# Nanobody substitutions at the surface of an archaeal radical SAM protein

Target, an archaeal radical SAM protein or one domain of it: MGEGREPPLLVVSTLVVPHYVDEHEIFNIANYIAEINPETPYVLLAFAPQHLMHDVPTTSRRQMEKVYKAAQEAGLKNIYIGNPWLLR

Starting nanobody (VHH): QVQLVESGGGLVQAGGSLRLSCAASGSISSINTTGWYRQAPGKQRELVATITRGGSTNYADSVKGRFTISRDNAKNTVYLQMNSLKPEDTAVYYCRHVQSDDSSRKEYWGQGTQVTVSS

Backbone model:
Amino acid sequence: MGEGREPPLLVVSTLVVPHYVDEHEIFNIANYIAEINPETPYVLLAFAPQHLMHDVPTTSRRQMEKVYKAAQEAGLKNIYIGNPWLLR
Amino acid sequence: QVQLVESGGGLVQAGGSLRLSCAASGSISSINTTGWYRQAPGKQRELVATITRGGSTNYADSVKGRFTISRDNAKNTVYLQMNSLKPEDTAVYYCRHVQSDDSSRKEYWGQGTQVTVSS
Repeated sequence: MGEGREPPLLVVSTLVVPHYVDEHEIFNIANYIAEINPETPYVLLAFAPQHLMHDVPTTSRRQMEKVYKAAQEAGLKNIYIGNPWLLR
Repeated sequence: QVQLVESGGGLVQAGGSLRLSCAASGSISSINTTGWYRQAPGKQRELVATITRGGSTNYADSVKGRFTISRDNAKNTVYLQMNSLKPEDTAVYYCRHVQSDDSSRKEYWGQGTQVTVSS
């Protein structure tokens, strides 16, 4: 079986906003995705505040590591970090 | 709150098979993923395979086609069938269970079981 693939590529992403998105939420999202298809690409995007954002800091390297691990532990194979130049 | 009991490790010749079991007890949530990690001496612990509660599986490339992860939800037990074993598969194998409850993500590890594959 398994001739060519026809369905469109699905890529899921989550903006990792400190204080609003943590490893618990990422685990739940990633687990839901993995139940459908563990090969689905999942992009964890680093966040940086804009002028009108309140006291929300930029995503830290440590926070990104925690959420990356949570997504992996949920059963996803293909996890990517977006905007990595923002990580401090 | 969750206890994991691993079994099935041992010594086997290359080309042989082993079946690992990980029985979970305690307060098991409906959102969970269970899997196997392994660590060889002097190496980092690496993911071997995972299975979600609903049965979606993920395998490390190095074991795909040789290892099969499965689960029996009635017994809260996850199995790793390891076929065509190679000396490179020698490691301590750890069961890991990660679950989500209303407020938090919790992770649990077994104590590990040794798998040794001789040539």

The site comprises helical target residues from His24 to Glu35 and from Ala70 to Ala74, plus the loop residues Pro38 and Lys77. The nanobody's CDR1 lies against target Asn31 and Ala74, its CDR2 against Ala34, Glu35, Pro38 and Lys77, and its CDR3 against His24, Phe27, Asn28 and Glu73.

All structures and binding effects are computed, not measured, and may be mistaken. Numbering is sequential along each chain, and residues belong to the nanobody unless marked as the target's.

## Arg105Tyr

Relative to the starting design, Arg105Tyr keeps predicted affinity at baseline. Tyrosine preserves this CDR3 position's packing on target His24 and Phe27 but gives up the target Ala70 contact and the salt bridge to target Glu73. The nanobody shifts, and new hydrogen bonds from Asn32 and Tyr37 may compensate. Arg105 stays.

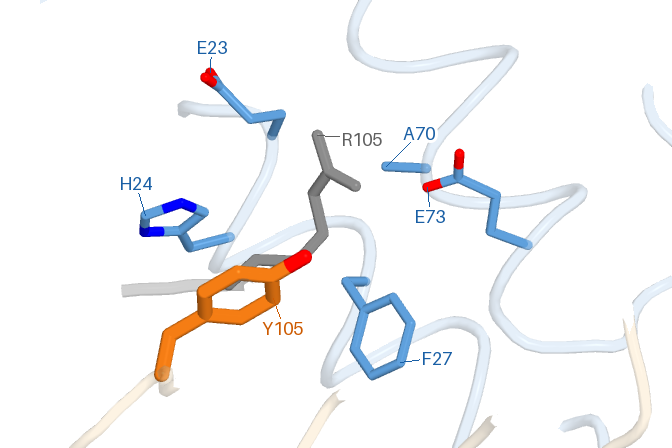
Arg105Tyr near target His24, Phe27 and Glu73, with the old side chain gray, the new one orange and target residues blue. In every panel, a dashed line is a polar contact in that particular model; a bond that most other predictions lack is treated as absent in the text.

## Asn32Ser and Val98Leu

The model says Asn32Ser with Val98Leu strengthens the interface. Ser32 makes a backbone hydrogen bond to target Asn31, which Asn32 only grazes. The longer Leu98 keeps target Phe27 and also reaches target Glu73. Either could be responsible, and both carry forward.

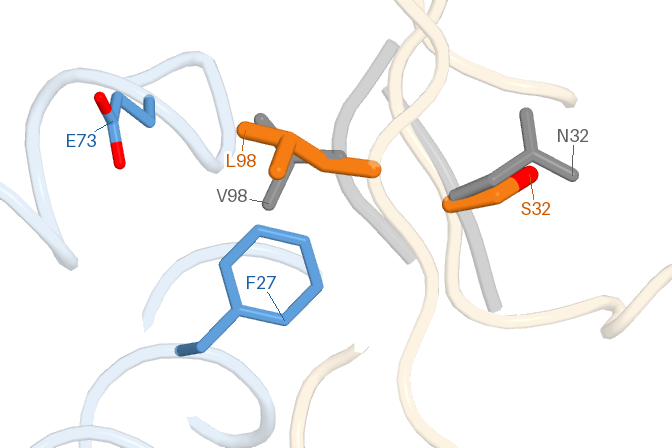
Val98Leu and Asn32Ser with target Phe27 and Glu73.

## Thr33Met and Ser100His

According to the prediction, Thr33Met with Ser100His makes the binder far worse at holding the target, with no reliable complex. Thr33 hydrogen-bonds to the target backbone at Glu73 and Ala74, and Ser100 to target His24 and Asn28. Larger side chains may not fit where these small hydroxyl residues sit. Both are discarded.

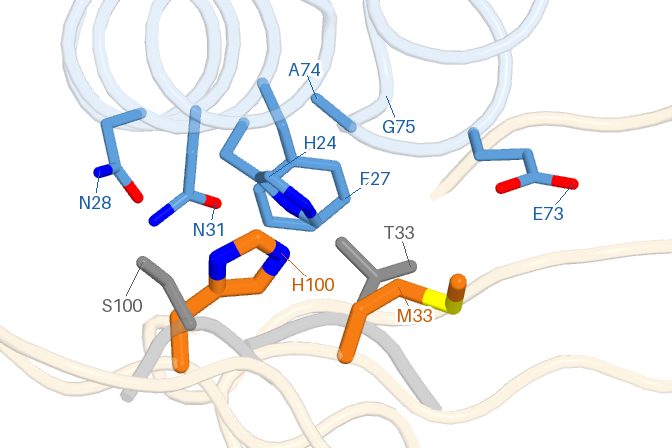
Thr33Met and Ser100His with target His24, Asn28, Glu73 and Ala74.

## Thr57Leu and Asp102Gln

The Thr57Leu/Asp102Gln mutant shows reduced predicted binding and is dropped. Position 57 loses its backbone hydrogen bond to target Lys77, and Arg53 loses one to target Glu35. Position 102 remains peripheral, so a disturbance of CDR2 is a plausible cause.

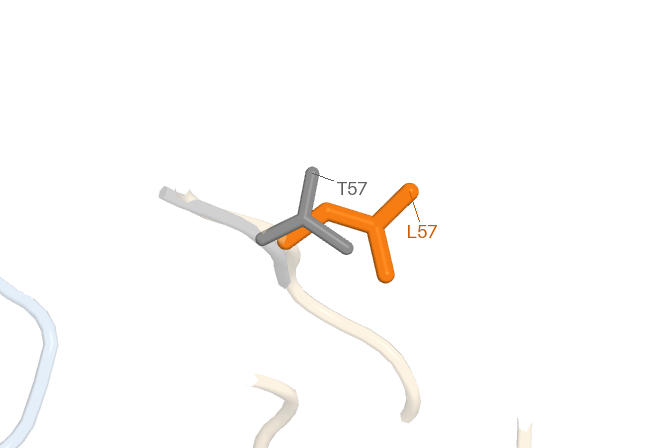
Thr57Leu, with no target residue close enough to be drawn.

## Arg105Tyr with Ser32 and Leu98 in place

In this background, the Arg105Tyr mutant should bind about as well as the best design so far. Tyrosine lies against target Glu23, His24 and Phe27, and this packing may offset the lost salt bridge to target Glu73. Arg105 is retained.

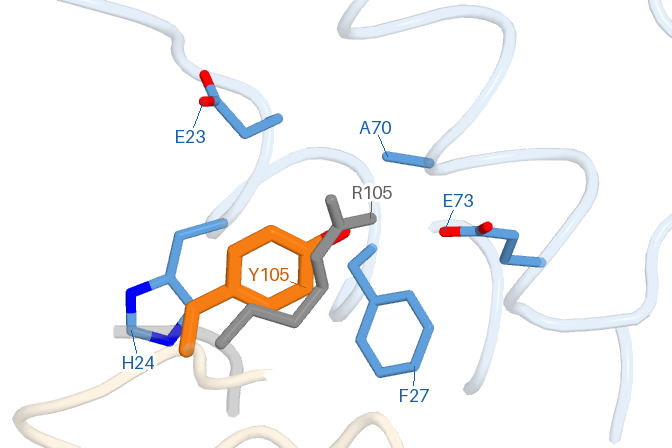
Arg105Tyr with target Glu23, His24, Phe27 and Glu73.

## Ser56Lys

As a result of Ser56Lys, predicted affinity rises. Serine hydrogen-bonds to the backbone of target Ala34 and touches target Pro38. Lysine keeps the proline contact, bonds to the backbone of target Glu35 instead, and packs against that residue. A long chain with a hydrogen-bond donor at its tip appears to suit this end of the helix, even without a salt bridge. Lys56 carries forward.

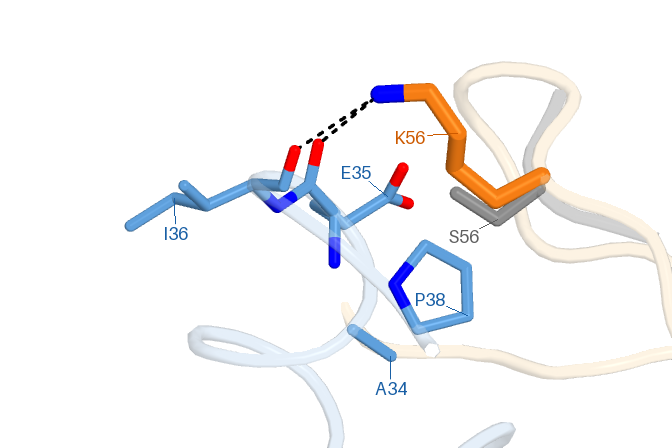
Ser56Lys with target Ala34, Glu35, Ile36 and Pro38.

## Ser32Ile and Arg96Ser

Against the best design so far, Ser32Ile with Arg96Ser lowers predicted affinity. Ile32 packs on target Phe27 and Asn31, but the backbone hydrogen bond disappears and neighboring Ile31 loses those same partners. Ser96 cannot replace arginine's salt bridge to target Glu73. New contacts around target Gly75 to Lys77 evidently fall short, and neither substitution is kept.

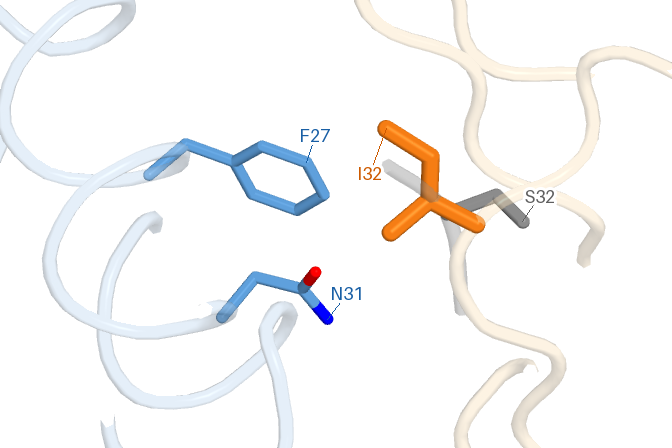
Ser32Ile with target Phe27 and Asn31.

## Thr33Arg and Asp101Thr

The model says Thr33Arg with Asp101Thr greatly weakens the interface. Arg33 lies along target Glu73 to Gly75 but lacks threonine's hydrogen bonds to target Asn31 and Ala74, and Lys56 loses its bond to target Glu35. Position 101 keeps its backbone bond to target His24, which makes position 33 the likelier cause. Both are dropped.

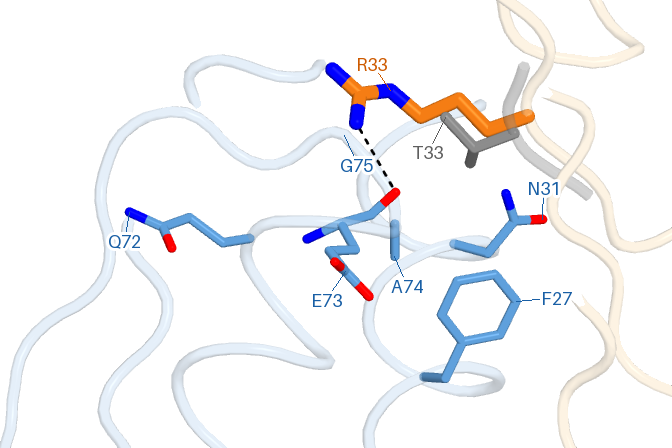
Thr33Arg with target Asn31, Glu73, Ala74 and Gly75.

## Asn58Trp and Gln99Val

Asn58Trp with Gln99Val is predicted to make the binder much worse at holding the target. Tryptophan touches target Lys77 as asparagine does, and Val99 loses a marginal contact with target Phe27. In CDR1, Ile31 loses its packing and Ser32 its bond to target Asn31, suggesting that the nanobody seats differently. The pair is discarded.

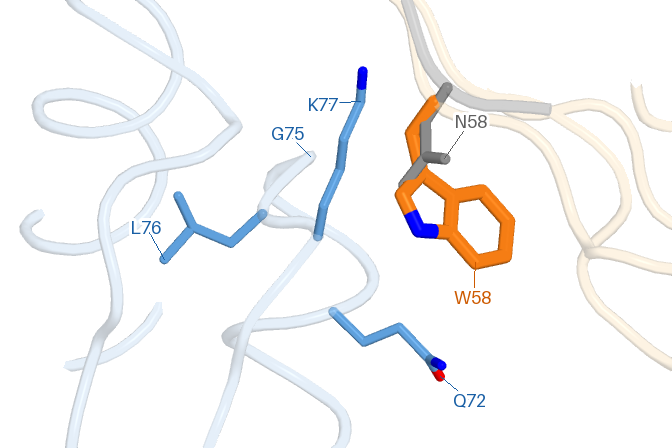
Asn58Trp with target Gly75, Leu76 and Lys77.

## Leu98Val and Lys106Asp

The Leu98Val/Lys106Asp mutant shows improved predicted binding. The restored valine touches target Phe27 and Glu73 as leucine does, and neither residue at 106 makes a lasting contact, so local contacts do not explain the gain. Elsewhere, Leu47 meets target Gln72, and Thr52 and Lys56 meet target Ala34, while Thr33 loses a hydrogen bond. Both substitutions carry forward.

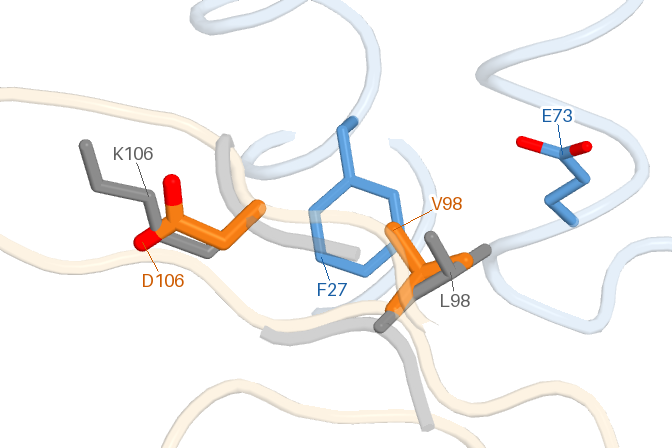
Leu98Val and Lys106Asp with target Phe27 and Glu73.

## Ile31Arg and Thr33Val

The Ile31Arg/Thr33Val mutant should bind less tightly than the best design so far. Arg31 only skims target Asn31, where isoleucine packs. Valine matches threonine's shape but has no hydroxyl, and the hydrogen bonds to target Asn31 and Ala74 vanish, hinting that small size alone is insufficient at 33. Neither is kept.

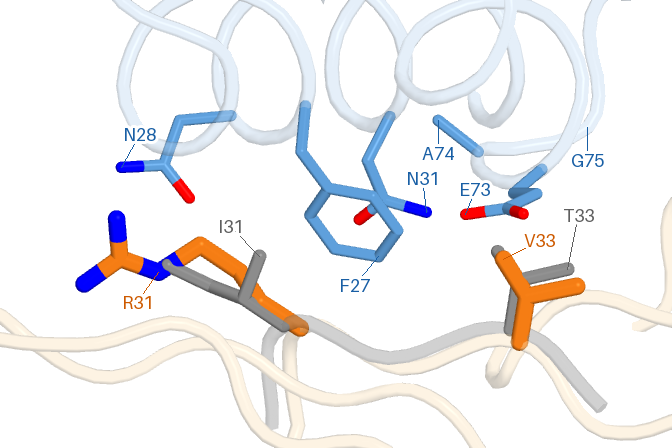
Thr33Val and Ile31Arg with target Phe27, Asn31 and Ala74.

## Ile31Leu and Lys56Leu

With Ile31Leu and Lys56Leu, much predicted affinity is lost and no dependable complex forms. Leucine cannot reproduce the side-chain hydrogen bonds of Lys56 to the target backbone at Glu35 and Ile36, though altered packing of position 31 on target Asn31 may also contribute. Both are dropped.

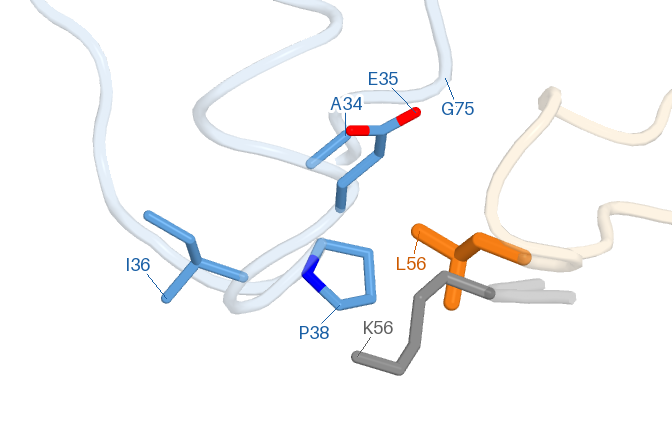
Lys56Leu with target Ala34, Glu35, Ile36 and Pro38.

## Ser100Gly and Asp101Ser

Compared with the best design so far, Ser100Gly with Asp101Ser lowers predicted affinity. Glycine gives up serine's hydrogen bonds to target His24 and Asn28 and its packing on target Phe27, and may loosen the loop. Ser101 adds a backbone bond to target Asn28, but Ser104 loses one to target His24. The pair is not kept.

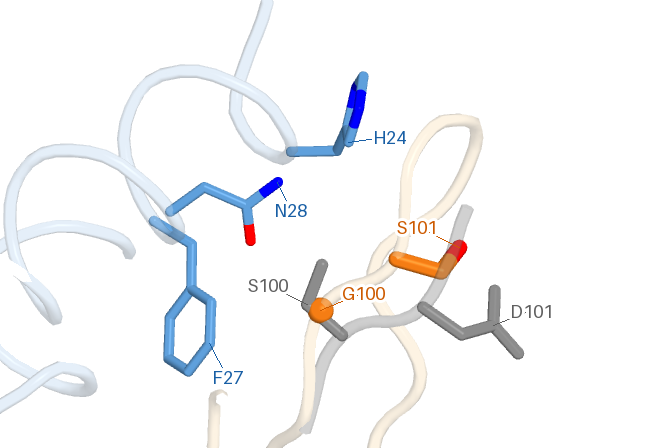
Ser100Gly and Asp101Ser with target His24, Phe27 and Asn28.

## Thr33Arg and Thr52Lys

In the model, Thr33Arg with Thr52Lys severely weakens the interface, leaving no credible binding position. Thr33 hydrogen-bonds to target Asn31 and Ala74, and Thr52 to target Glu35. Although target glutamates lie near both, long cationic side chains probably crowd these close contacts. Both are discarded.

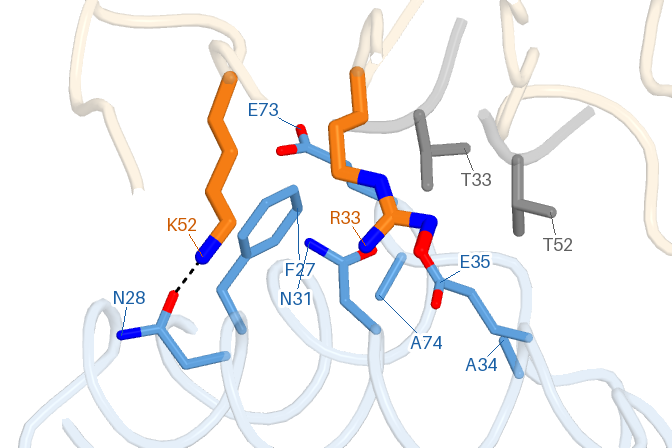
Thr33Arg and Thr52Lys with target Asn31, Glu35, Glu73 and Ala74.

## Ser32Arg and Thr50Phe

According to the prediction, Ser32Arg with Thr50Phe leaves the binder far worse at holding the target, and its placement becomes uncertain. Ser32 bonds through its backbone to target Asn31, while Thr50 just reaches target Gly75. Either position may lack room for a bulky replacement. Neither substitution is kept.

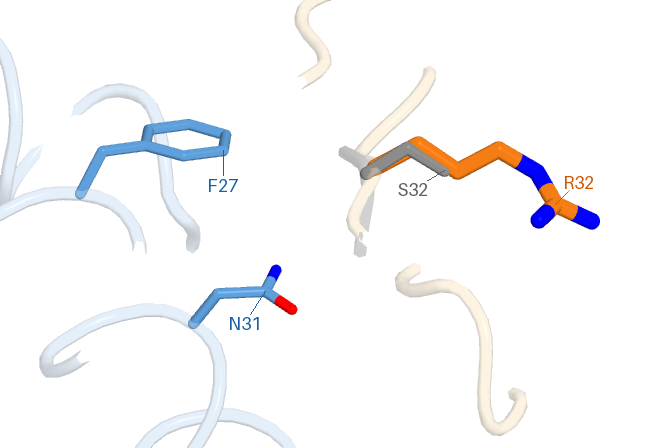
Ser32Arg with target Phe27 and Asn31.

## Thr52Ser and Ser103Arg

The Thr52Ser/Ser103Arg mutant shows weaker modelled binding and is dropped. Serine keeps the hydrogen bond to target Glu35 but loses the packing on target Ala34. Position 103 stays at the fringe near target His24, so threonine's missing methyl group is a plausible explanation.

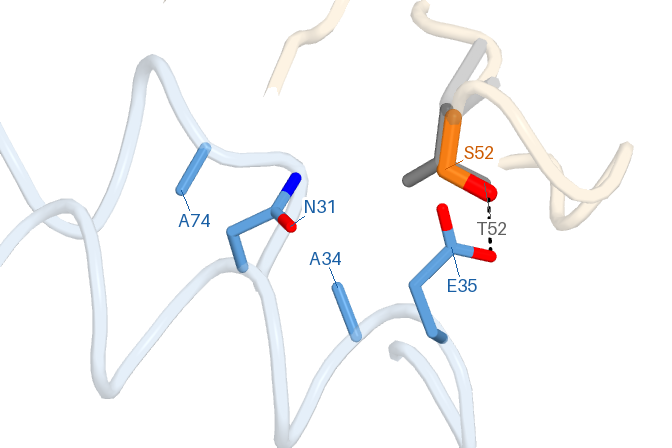
Thr52Ser with target Ala34 and Glu35.

## Thr33Ile and Thr57Ser

The Thr33Ile/Thr57Ser mutant is expected to bind less tightly than the best design so far. Ile33 packs on target Phe27 and Ala74 but makes none of threonine's hydrogen bonds, again suggesting a need for the hydroxyl. Position 57 remains marginal, although neighboring Asn58 loses its bond to target Leu76. Both are discarded.

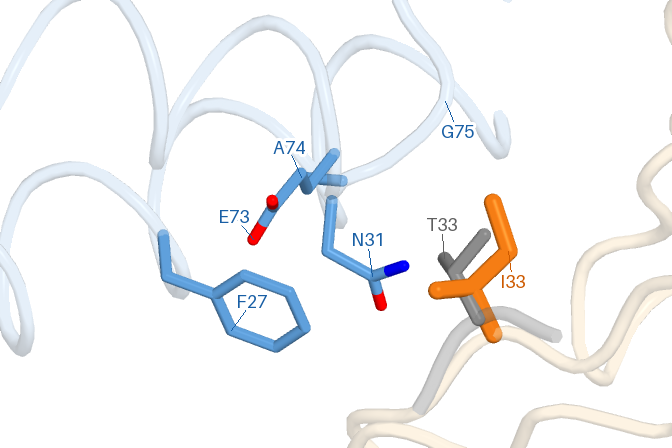
Thr33Ile with target Phe27, Asn31 and Ala74.

## Asn58Glu

As a result of Asn58Glu, predicted affinity falls. Asparagine's amide can donate a hydrogen bond to the backbone of target Leu76, and glutamate loses this bond. It touches target Pro38 and Lys77 without forming a salt bridge, and its charge sits near target Glu39, which probably repels it. Asn58 stays.

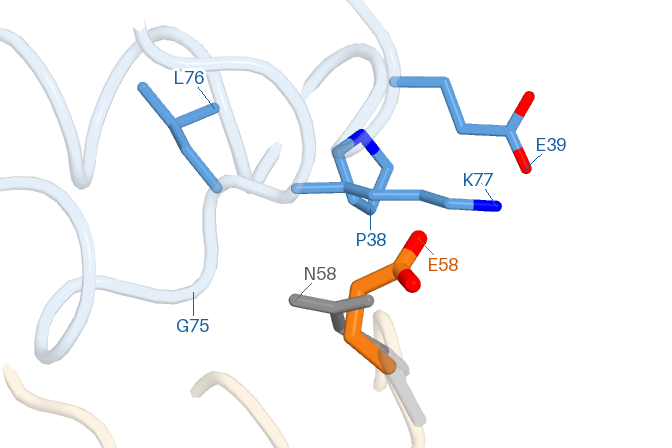
Asn58Glu with target Pro38, Glu39, Leu76 and Lys77.

## Thr57Val

Taking the best design so far as the baseline, Thr57Val leaves predicted affinity about unchanged. Both similarly shaped residues only brush target Pro38, so the hydroxyl seems dispensable here. Thr57 is retained.

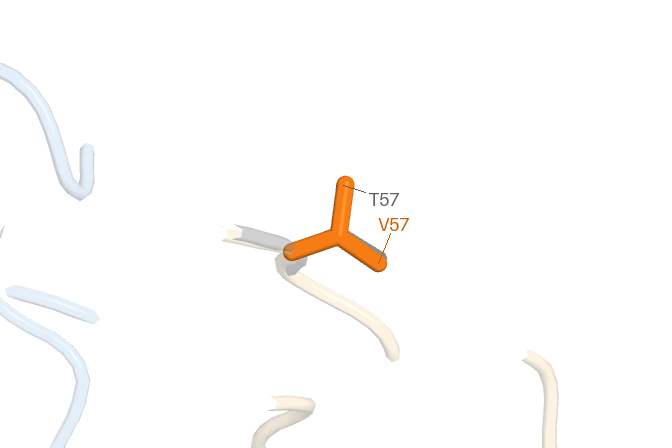
Thr57Val, with no target residue near enough to be drawn.

## Final design

The best design overall carries Asn32Ser, Ser56Lys and Lys106Asp, with position 98 back at valine. It is predicted to bind far better than the starting nanobody, and its interface is modelled with confidence.

Final sequence: QVQLVESGGGLVQAGGSLRLSCAASGSISSISTTGWYRQAPGKQRELVATITRGGKTNYADSVKGRFTISRDNAKNTVYLQMNSLKPEDTAVYYCRHVQSDDSSRDEYWGQGTQVTVSS

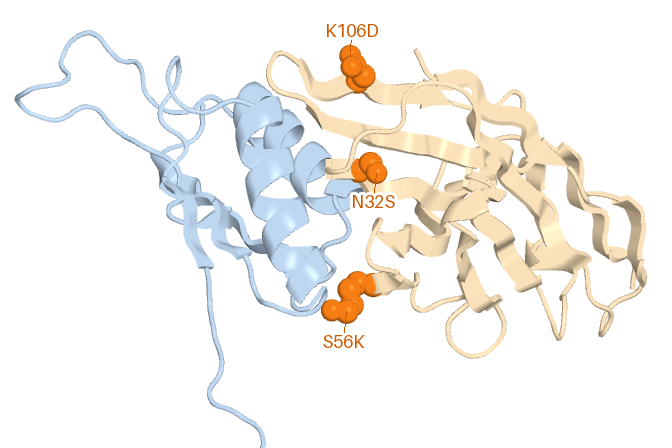
The final complex, with the target pale blue, the nanobody pale orange and side chains that differ from the start as orange spheres.

## What the predictions favor

At the center, the predictions favor small hydroxyl residues: Thr33 between target Asn31 and Ala74, Thr52 against target Ala34 and Glu35, and Ser100 beside target His24, Phe27 and Asn28. Ile31 and Ser32 add packing and a backbone bond at target Asn31. These preferences are inferred from paired substitutions.

Single substitutions give firmer support for a long hydrogen-bond donor, lysine, at 56 near the target Glu35 backbone, and for a neutral amide over an acid at 58 near target Leu76. In CDR3, Val98 covers target Phe27, while Arg96 and Arg105 pair with target Glu73. Tyrosine serves about equally at 105, as does valine at 57.

The changes to avoid are added bulk at 32, 33, 50, 52, 58 or 100, loss of the hydroxyl at 33 or 100, and negative charge near target Glu39. Extra hydrophobic contact that costs existing hydrogen bonds generally accompanies weaker predicted binding on this surface.